Scientist: A phenylalanine on a helix, with an aspartate and a leucine close by, marks this site on a glutaredoxin family protein from Paraburkholderia. Our binder is a nanobody, and both chains are numbered sequentially, without antibody numbering.

The target is: MQTRTKPPRLVLYGRAWCHLCDDMHAALAPLAAAAGAQIEVIDVDSDPAFQALYDELVPVLLGDGVELCHYHLDEARVRAALGLGV

The starting nanobody is: EVQLVESGGGLVQPGGSLRLSCTASGMDFGYAPMGWYRQAPGNQRELAATINSSGRIYYADSVKGRFTISRDKNTVYLQMNSLKPEDTAVYYCHLLFLDESGRPVSYWGQGTQVTVSS

Structure prediction before any mutation:
Amino acid sequence: MQTRTKPPRLVLYGRAWCHLCDDMHAALAPLAAAAGAQIEVIDVDSDPAFQALYDELVPVLLGDGVELCHYHLDEARVRAALGLGV
Amino acid sequence: EVQLVESGGGLVQPGGSLRLSCTASGMDFGYAPMGWYRQAPGNQRELAATINSSGRIYYADSVKGRFTISRDKNTVYLQMNSLKPEDTAVYYCHLLFLDESGRPVSYWGQGTQVTVSS
């Protein structure tokens, strides 16, 4: 078994009434659970800087500040970021 | 303690250039968007430019092509070229941090005056 000292910090930028956002969150949840990582969901409408950066990209997923994917989950990149095997 | 230290403001002639810098200290802010808001007398504070940890950038239409934002970890820079009188404002460094509960928290510098006048 492998133990990690610190799982990546997962931040999912999205908004209410967003099917792609709901779909990405649902697909991400089991991967995050397998890696012991928590998902921080941020409403892009909560701050003008989030809107300015992400409004046209939601959902956007970052791991430790590195953009992993937007619109649709990239499972391979997410698995690599979380240290999950193939 | 979070501290934002700004520098680079001043008085310049129209067409001139200034470079602002801001360093955030107190924690590792590598994930957080950083940027610059500005506020002219009698106006609302407005977002001028912001940059995230992956290098995504936003510019307000009023500064696009004249201002360049860049970042080195906890330090953000704003290169302001071809300055106009309407760029006269107090410029505030802004750090948008996610706390331990995932809630966004804004941190602001004290502001630096930029004055563009002949």

How do they meet?

Colleague: Every structure and binding effect here is predicted by computation, not measured in a laboratory. That phenylalanine is the target's F50, which shares a helix with S46, A52, L53 and Y54. The nanobody's CDR3 reaches F50, D47, I42 and R9. CDR2 covers A52 through Y54 and extends to L57, G65 and E67, while CDR1 touches L53, R9 and D64. Each round changes the nanobody and is compared with the incumbent, the best design so far.

Scientist: The first substitution is S106T in CDR3, where the serine hydrogen-bonds to the target's D47. What happens?

Colleague: Computed binding holds steady. Threonine makes the same bond, and its extra methyl group seems to add nothing. The starting design remains the incumbent.

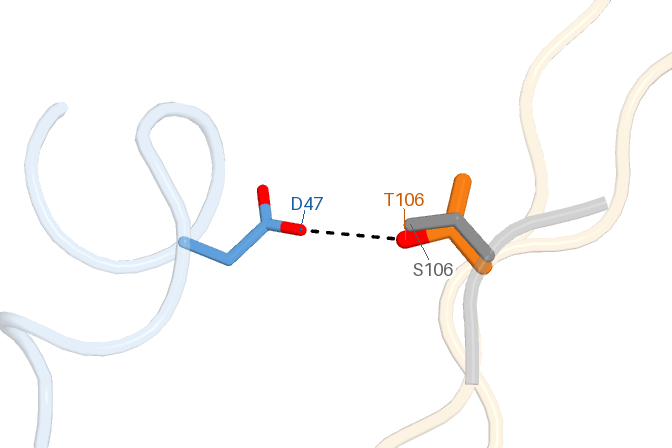
S106T beside the target's D47, with the old side chain gray, the new one orange and target residues blue. Here and below, any dashes link polar atoms that lie close in one sampled model; the description keeps to bonds found in a majority of the models.

Scientist: What about P104R? That CDR3 proline rests against the target's F50.

Colleague: It is predicted to stabilize the complex, and it enters the incumbent. Arginine keeps the F50 contact and also touches and hydrogen-bonds to the target's S46. Elsewhere, the nanobody's Y31 reaches G65 and its L98 reaches F50. A side chain that extends beyond proline's tight ring probably covers this surface better, and the loop may also settle more freely.

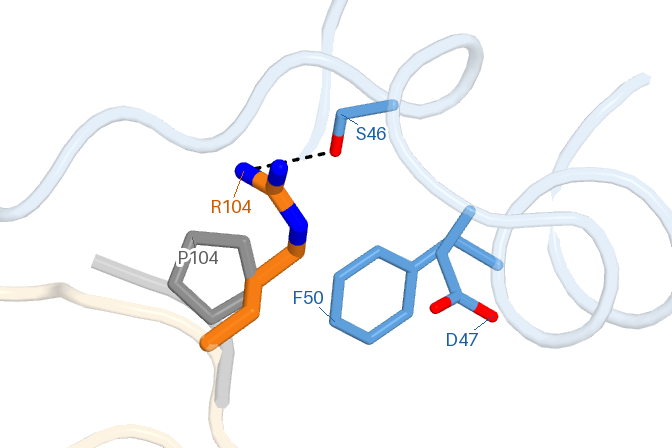
P104R with the target's S46, D47 and F50.

Scientist: Next come Y58F/L96I together. Y58 in CDR2 lies against the target's A52, and L96 in CDR3 against D47 and F50.

Colleague: The predicted effect is neutral, so neither is kept. Both new residues retain their predecessors' partners, though the nanobody's L98 slips off F50. The tyrosine hydroxyl and the leucine's exact branching look dispensable, at least when changed together.

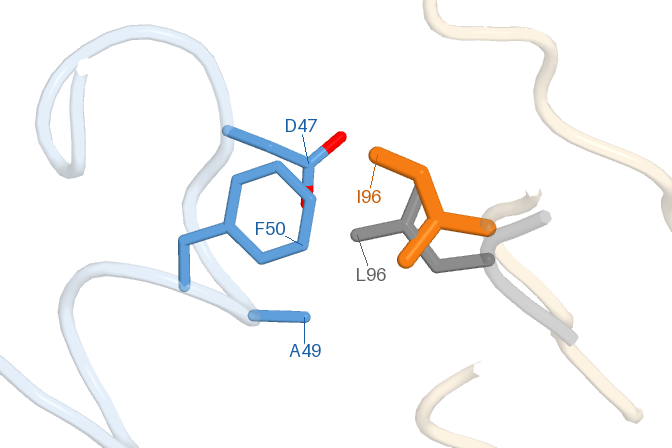
L96I with the target's D47, A49 and F50.

Scientist: And L96G, at that same leucine against the target's D47 and F50?

Colleague: Computed binding goes down, and L96 stays. Glycine only grazes F50. The nanobody's L98 picks up E40, but its Y31 loses D64 and G65, and its N52 loses L53. Removing the hydrophobic side chain likely leaves a gap and loosens the fit well beyond this position.

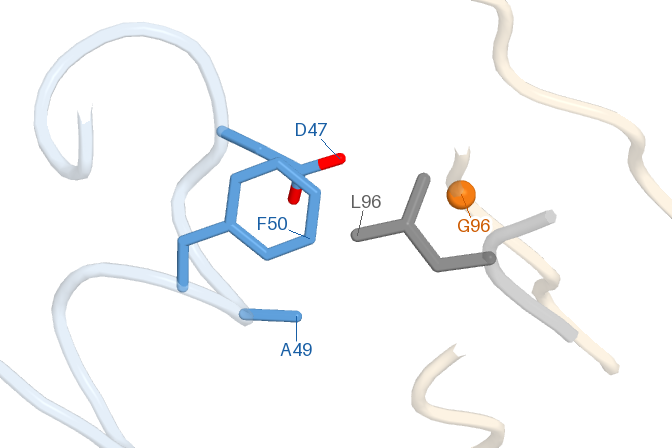
L96G with the target's D47, A49 and F50.

Scientist: How does Y31D/R104Q fare? Y31 in CDR1 touches the target's R9, D64 and G65, while R104 bonds to S46 and lies against both it and F50.

Colleague: The pair is predicted to be harmless but no help, so the incumbent stands. Aspartate forms a salt bridge with R9 and keeps G65, giving up D64. Glutamine retains the S46 hydrogen bond and the F50 contact. The new charge pair may only offset lost packing, but the two effects can't be separated.

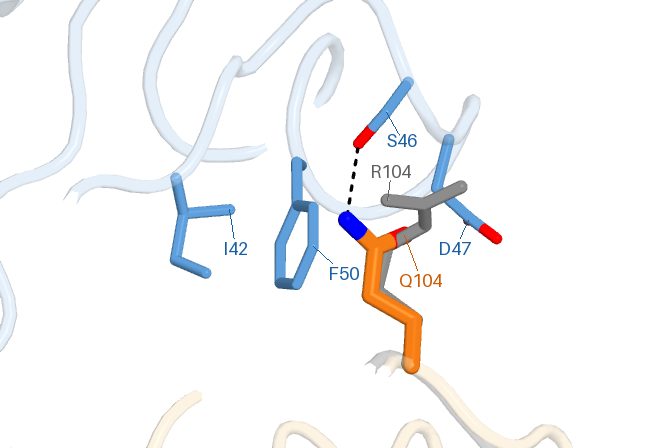
R104Q with the target's I42, S46, D47 and F50.

Scientist: Now S54A in CDR2. The serine hydrogen-bonds to the backbone of the target's E67.

Colleague: That is predicted to destabilize the complex, so serine stays. Alanine merely brushes G65 and E67. With no side-chain oxygen it can't make the hydrogen bond, which is the likely cost.

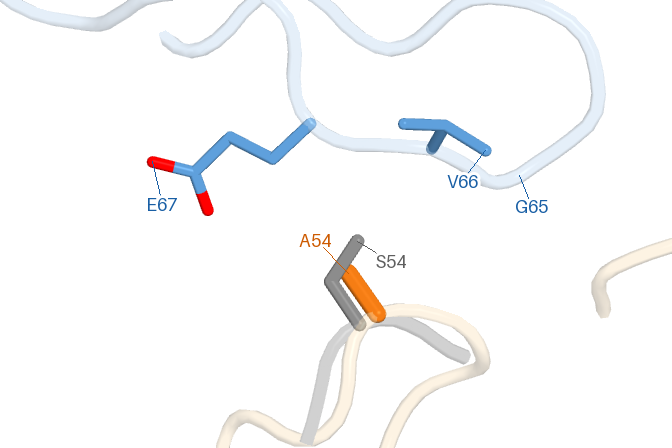
S54A with the target's G65, V66 and E67.

Scientist: What does H94Q do? This histidine, at the base of CDR3, scarcely reaches the target's A49.

Colleague: Computed binding is essentially unchanged, and the substitution is dropped. Glutamine makes only glancing contact with D47 and A49, and the nanobody's L98 loses F50. Neither side chain seems close enough to contribute much.

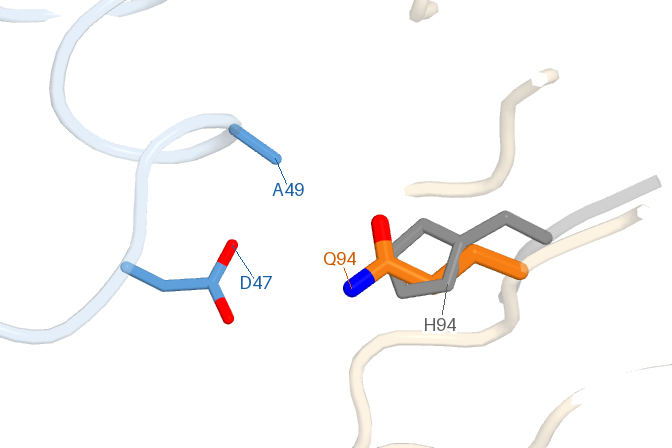
H94Q with the target's D47 and A49.

Scientist: Then Y58L, replacing the CDR2 tyrosine that lies against the target's A52?

Colleague: The predicted effect is strongly negative, and Y58 stays. The variant has no reliably modelled binding position, so its contacts can't be described. Since phenylalanine was tolerated alongside L96I, I infer that a broad, flat ring matters here, although the A52 contact alone doesn't explain so large a drop.

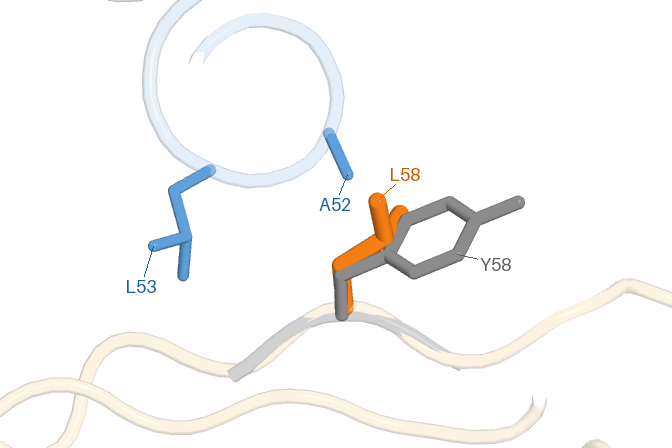
Y58L, laid onto the earlier design's pose, with the target's A52 and L53.

Scientist: Take S53G/D99Y. S53 in CDR2 touches the target's G65 and hydrogen-bonds to its backbone. D99 in CDR3 bonds to R9 through its own backbone.

Colleague: Together they are predicted to be harmful, and both are discarded. Glycine has no lasting target contact, while tyrosine keeps the backbone bond to R9. The nanobody's E100 gains a salt bridge with the target's K6, but Y31 loses R9 and R104 no longer nestles against S46. The missing serine bond is a plausible cause, though tyrosine could share the blame.

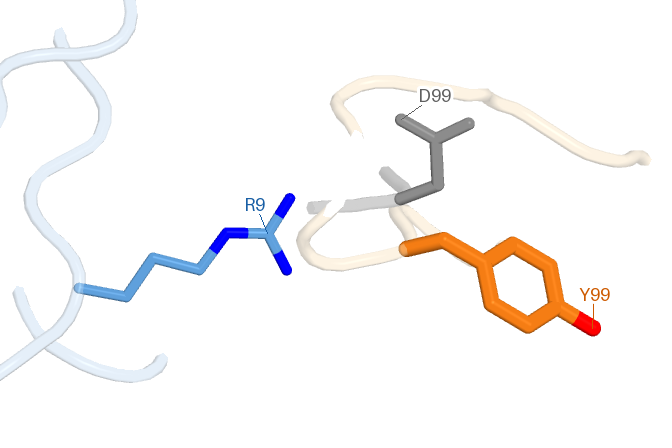
D99Y with the target's R9.

Scientist: What of P33I/R104K? P33 in CDR1 sits against the target's F50 and L53, and R104 still contacts S46 and F50.

Colleague: Computed binding goes up, and both join the incumbent. Isoleucine keeps F50 and L53. Lysine hydrogen-bonds to the S46 backbone and lies along D47, forming a salt bridge with it. Meanwhile the nanobody's N52 loses L53 and its L98 loses F50. A snugger hydrophobic fit at 33 or the lysine's placement could be responsible, and neither can take the credit alone.

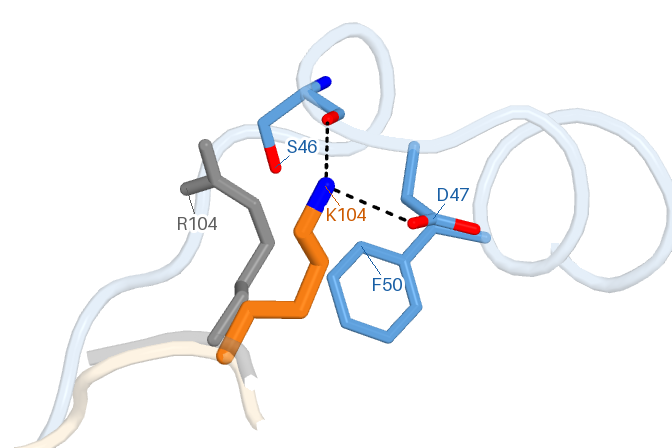
R104K with the target's S46, D47 and F50.

Scientist: And D99E, at the CDR3 residue whose backbone bonds to the target's R9?

Colleague: The predicted effect is negligible, so D99 remains. Glutamate keeps that bond, as tyrosine did, which makes sense for a main-chain interaction. The nanobody's K104 moves against S46 and loses its D47 salt bridge, hinting that the bridge isn't essential.

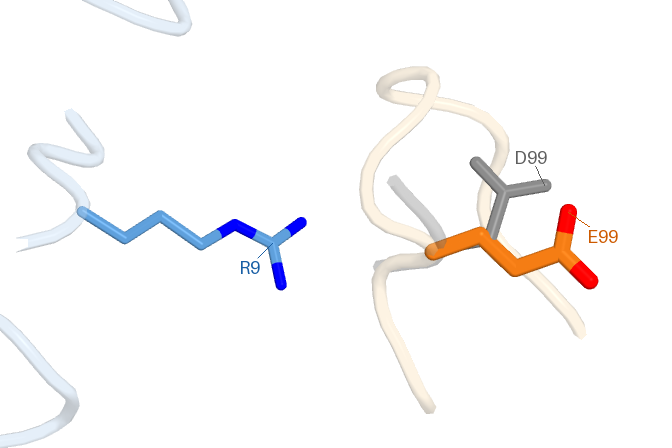
D99E with the target's R9.

Scientist: Next is I33V in CDR1, where isoleucine contacts the target's F50 and L53.

Colleague: It is predicted neither to stabilize nor to destabilize the complex, and I33 is retained. Valine holds L53 but falls short of F50, while the nanobody's K104 gains contact with S46. A smaller branched hydrophobic residue apparently suffices.

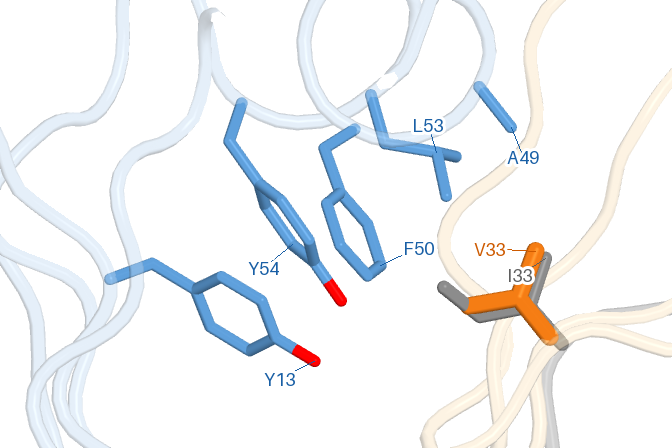
I33V with the target's Y13, A49, F50, L53 and Y54.

Scientist: How about L98I in CDR3? The leucine touches the target's V11 and I42, and its backbone bonds to R9.

Colleague: This one is predicted to be helpful and becomes part of the incumbent. Isoleucine keeps the R9 bond and the I42 contact, exchanging V11 for F50. The two side chains are the same size, so shape is the likely reason. Branching nearer the backbone may fit better between the target's strand and helix.

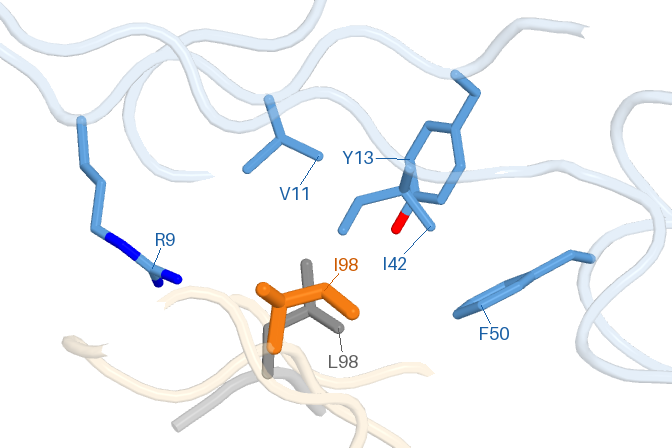
L98I with the target's R9, V11, Y13, I42 and F50.

Scientist: What happens with S54D, at the CDR2 serine bonded to the backbone of the target's E67?

Colleague: Computed binding stays level, and the incumbent keeps serine. Aspartate preserves the bond and touches V66, while the nanobody's R56 gains L53 and Y54. Set beside the alanine result, this suggests that the position needs a hydrogen-bonding side chain and gains little from extra contact.

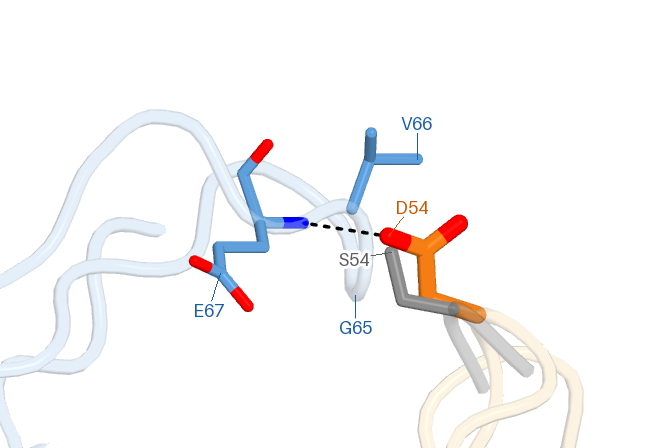
S54D with the target's G65, V66 and E67.

Scientist: And M34L? That CDR1 methionine has no consistent contact with the target.

Colleague: It is predicted to be harmless, with no gain, and isn't carried forward. Leucine doesn't engage the target either. This position usually faces a nanobody's core, where one hydrophobic residue can plausibly stand in for another.

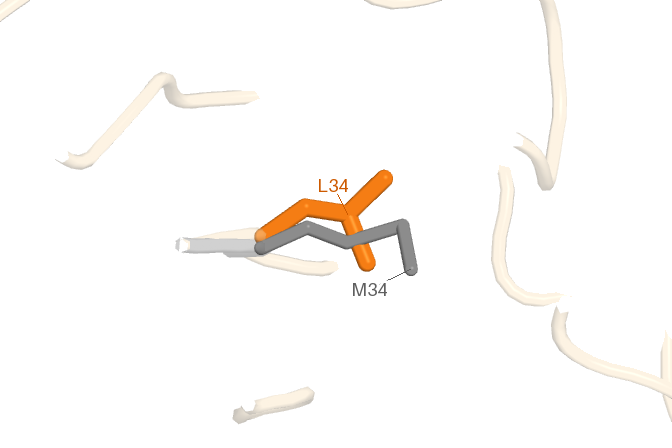
M34L, with no target residue close enough to be drawn.

Scientist: Consider Y31H in CDR1. In the present incumbent, the tyrosine leans on the target's D64.

Colleague: Computed binding hardly moves, so Y31 stays. Histidine only skims R9, D64 and G65. Aspartate was also tolerated here, alongside R104Q, so the tyrosine's contact probably contributes little.

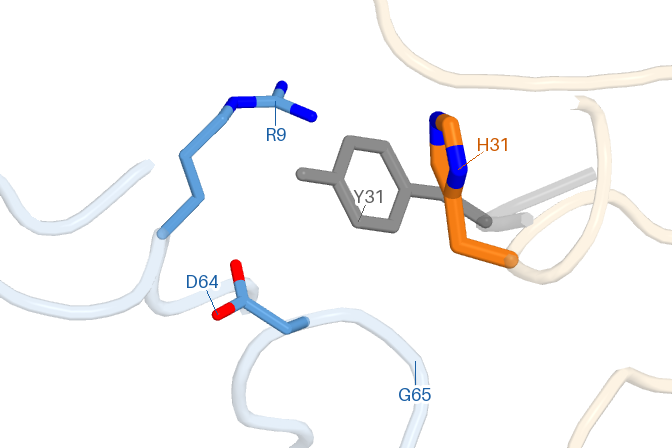
Y31H with the target's R9, D64 and G65.

Scientist: What about K104I in CDR3? The lysine bonds to the backbone of the target's S46, touches D47 and F50, and makes a salt bridge with D47.

Colleague: The predicted effect is neutral, and lysine is kept. Isoleucine gives up the polar bonds and settles against I42 and F50. The nanobody's I98 shifts off F50 toward V11 and Y13. Hydrophobic contact seems able to replace the polar interactions, so positive charge doesn't appear to be required here.

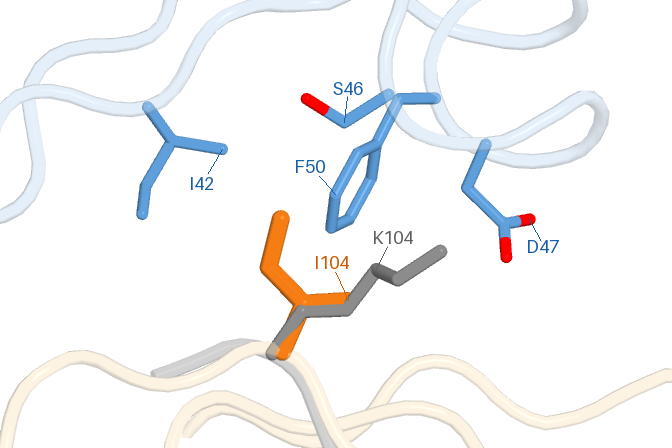
K104I with the target's I42, S46, D47 and F50.

Scientist: Which design comes out best overall?

Colleague: The one carrying P33I/L98I/R104K, with position 104 having begun as proline. Its predicted binding is far better than the starting nanobody's, and its interface is modelled with confidence.

Its sequence is: EVQLVESGGGLVQPGGSLRLSCTASGMDFGYAIMGWYRQAPGNQRELAATINSSGRIYYADSVKGRFTISRDKNTVYLQMNSLKPEDTAVYYCHLLFIDESGRKVSYWGQGTQVTVSS

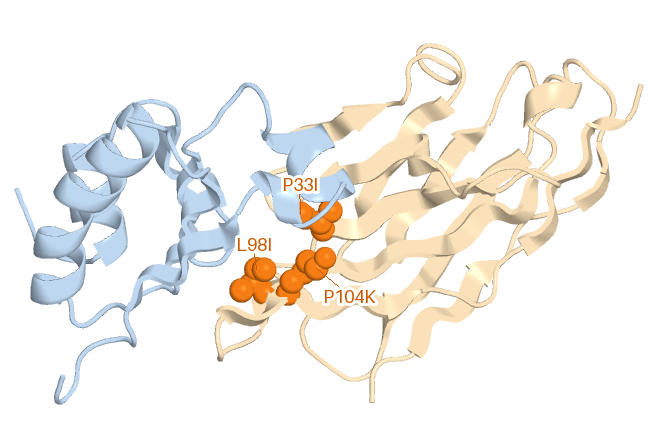
The whole final complex, with the target pale blue, the nanobody pale orange and the side chains that differ from the start as orange spheres.

Scientist: So what does this target want from a binder?

Colleague: The predictions favor hydrophobic cover over the target's F50, L53 and I42. On the nanobody, that means isoleucine or valine at 33, leucine or isoleucine at 96, and isoleucine in preference to leucine at 98. Position 104 does well with a side chain that reaches F50 and its neighbors, whether through lysine's polar bonds or isoleucine's packing. Position 58 favors an aromatic ring against the target's A52.

Around that patch, the modelled interface relies on hydrogen bonds involving backbone. Serine or aspartate at the nanobody's 54 reaches the target's E67, S53 reaches G65, and the main chain at 98 and 99 meets R9. The nanobody's T50, N52 and R56 also contact the target, but their importance is untested. Positions 31, 34, 94 and 106 tolerate the substitutions tried, with no predicted gain.

The predictions argue most strongly against leucine at 58, and also against glycine at 96, alanine at 54, the S53G/D99Y pair and the original proline at 104. They give no reason to count on an added salt bridge alone to improve computed binding.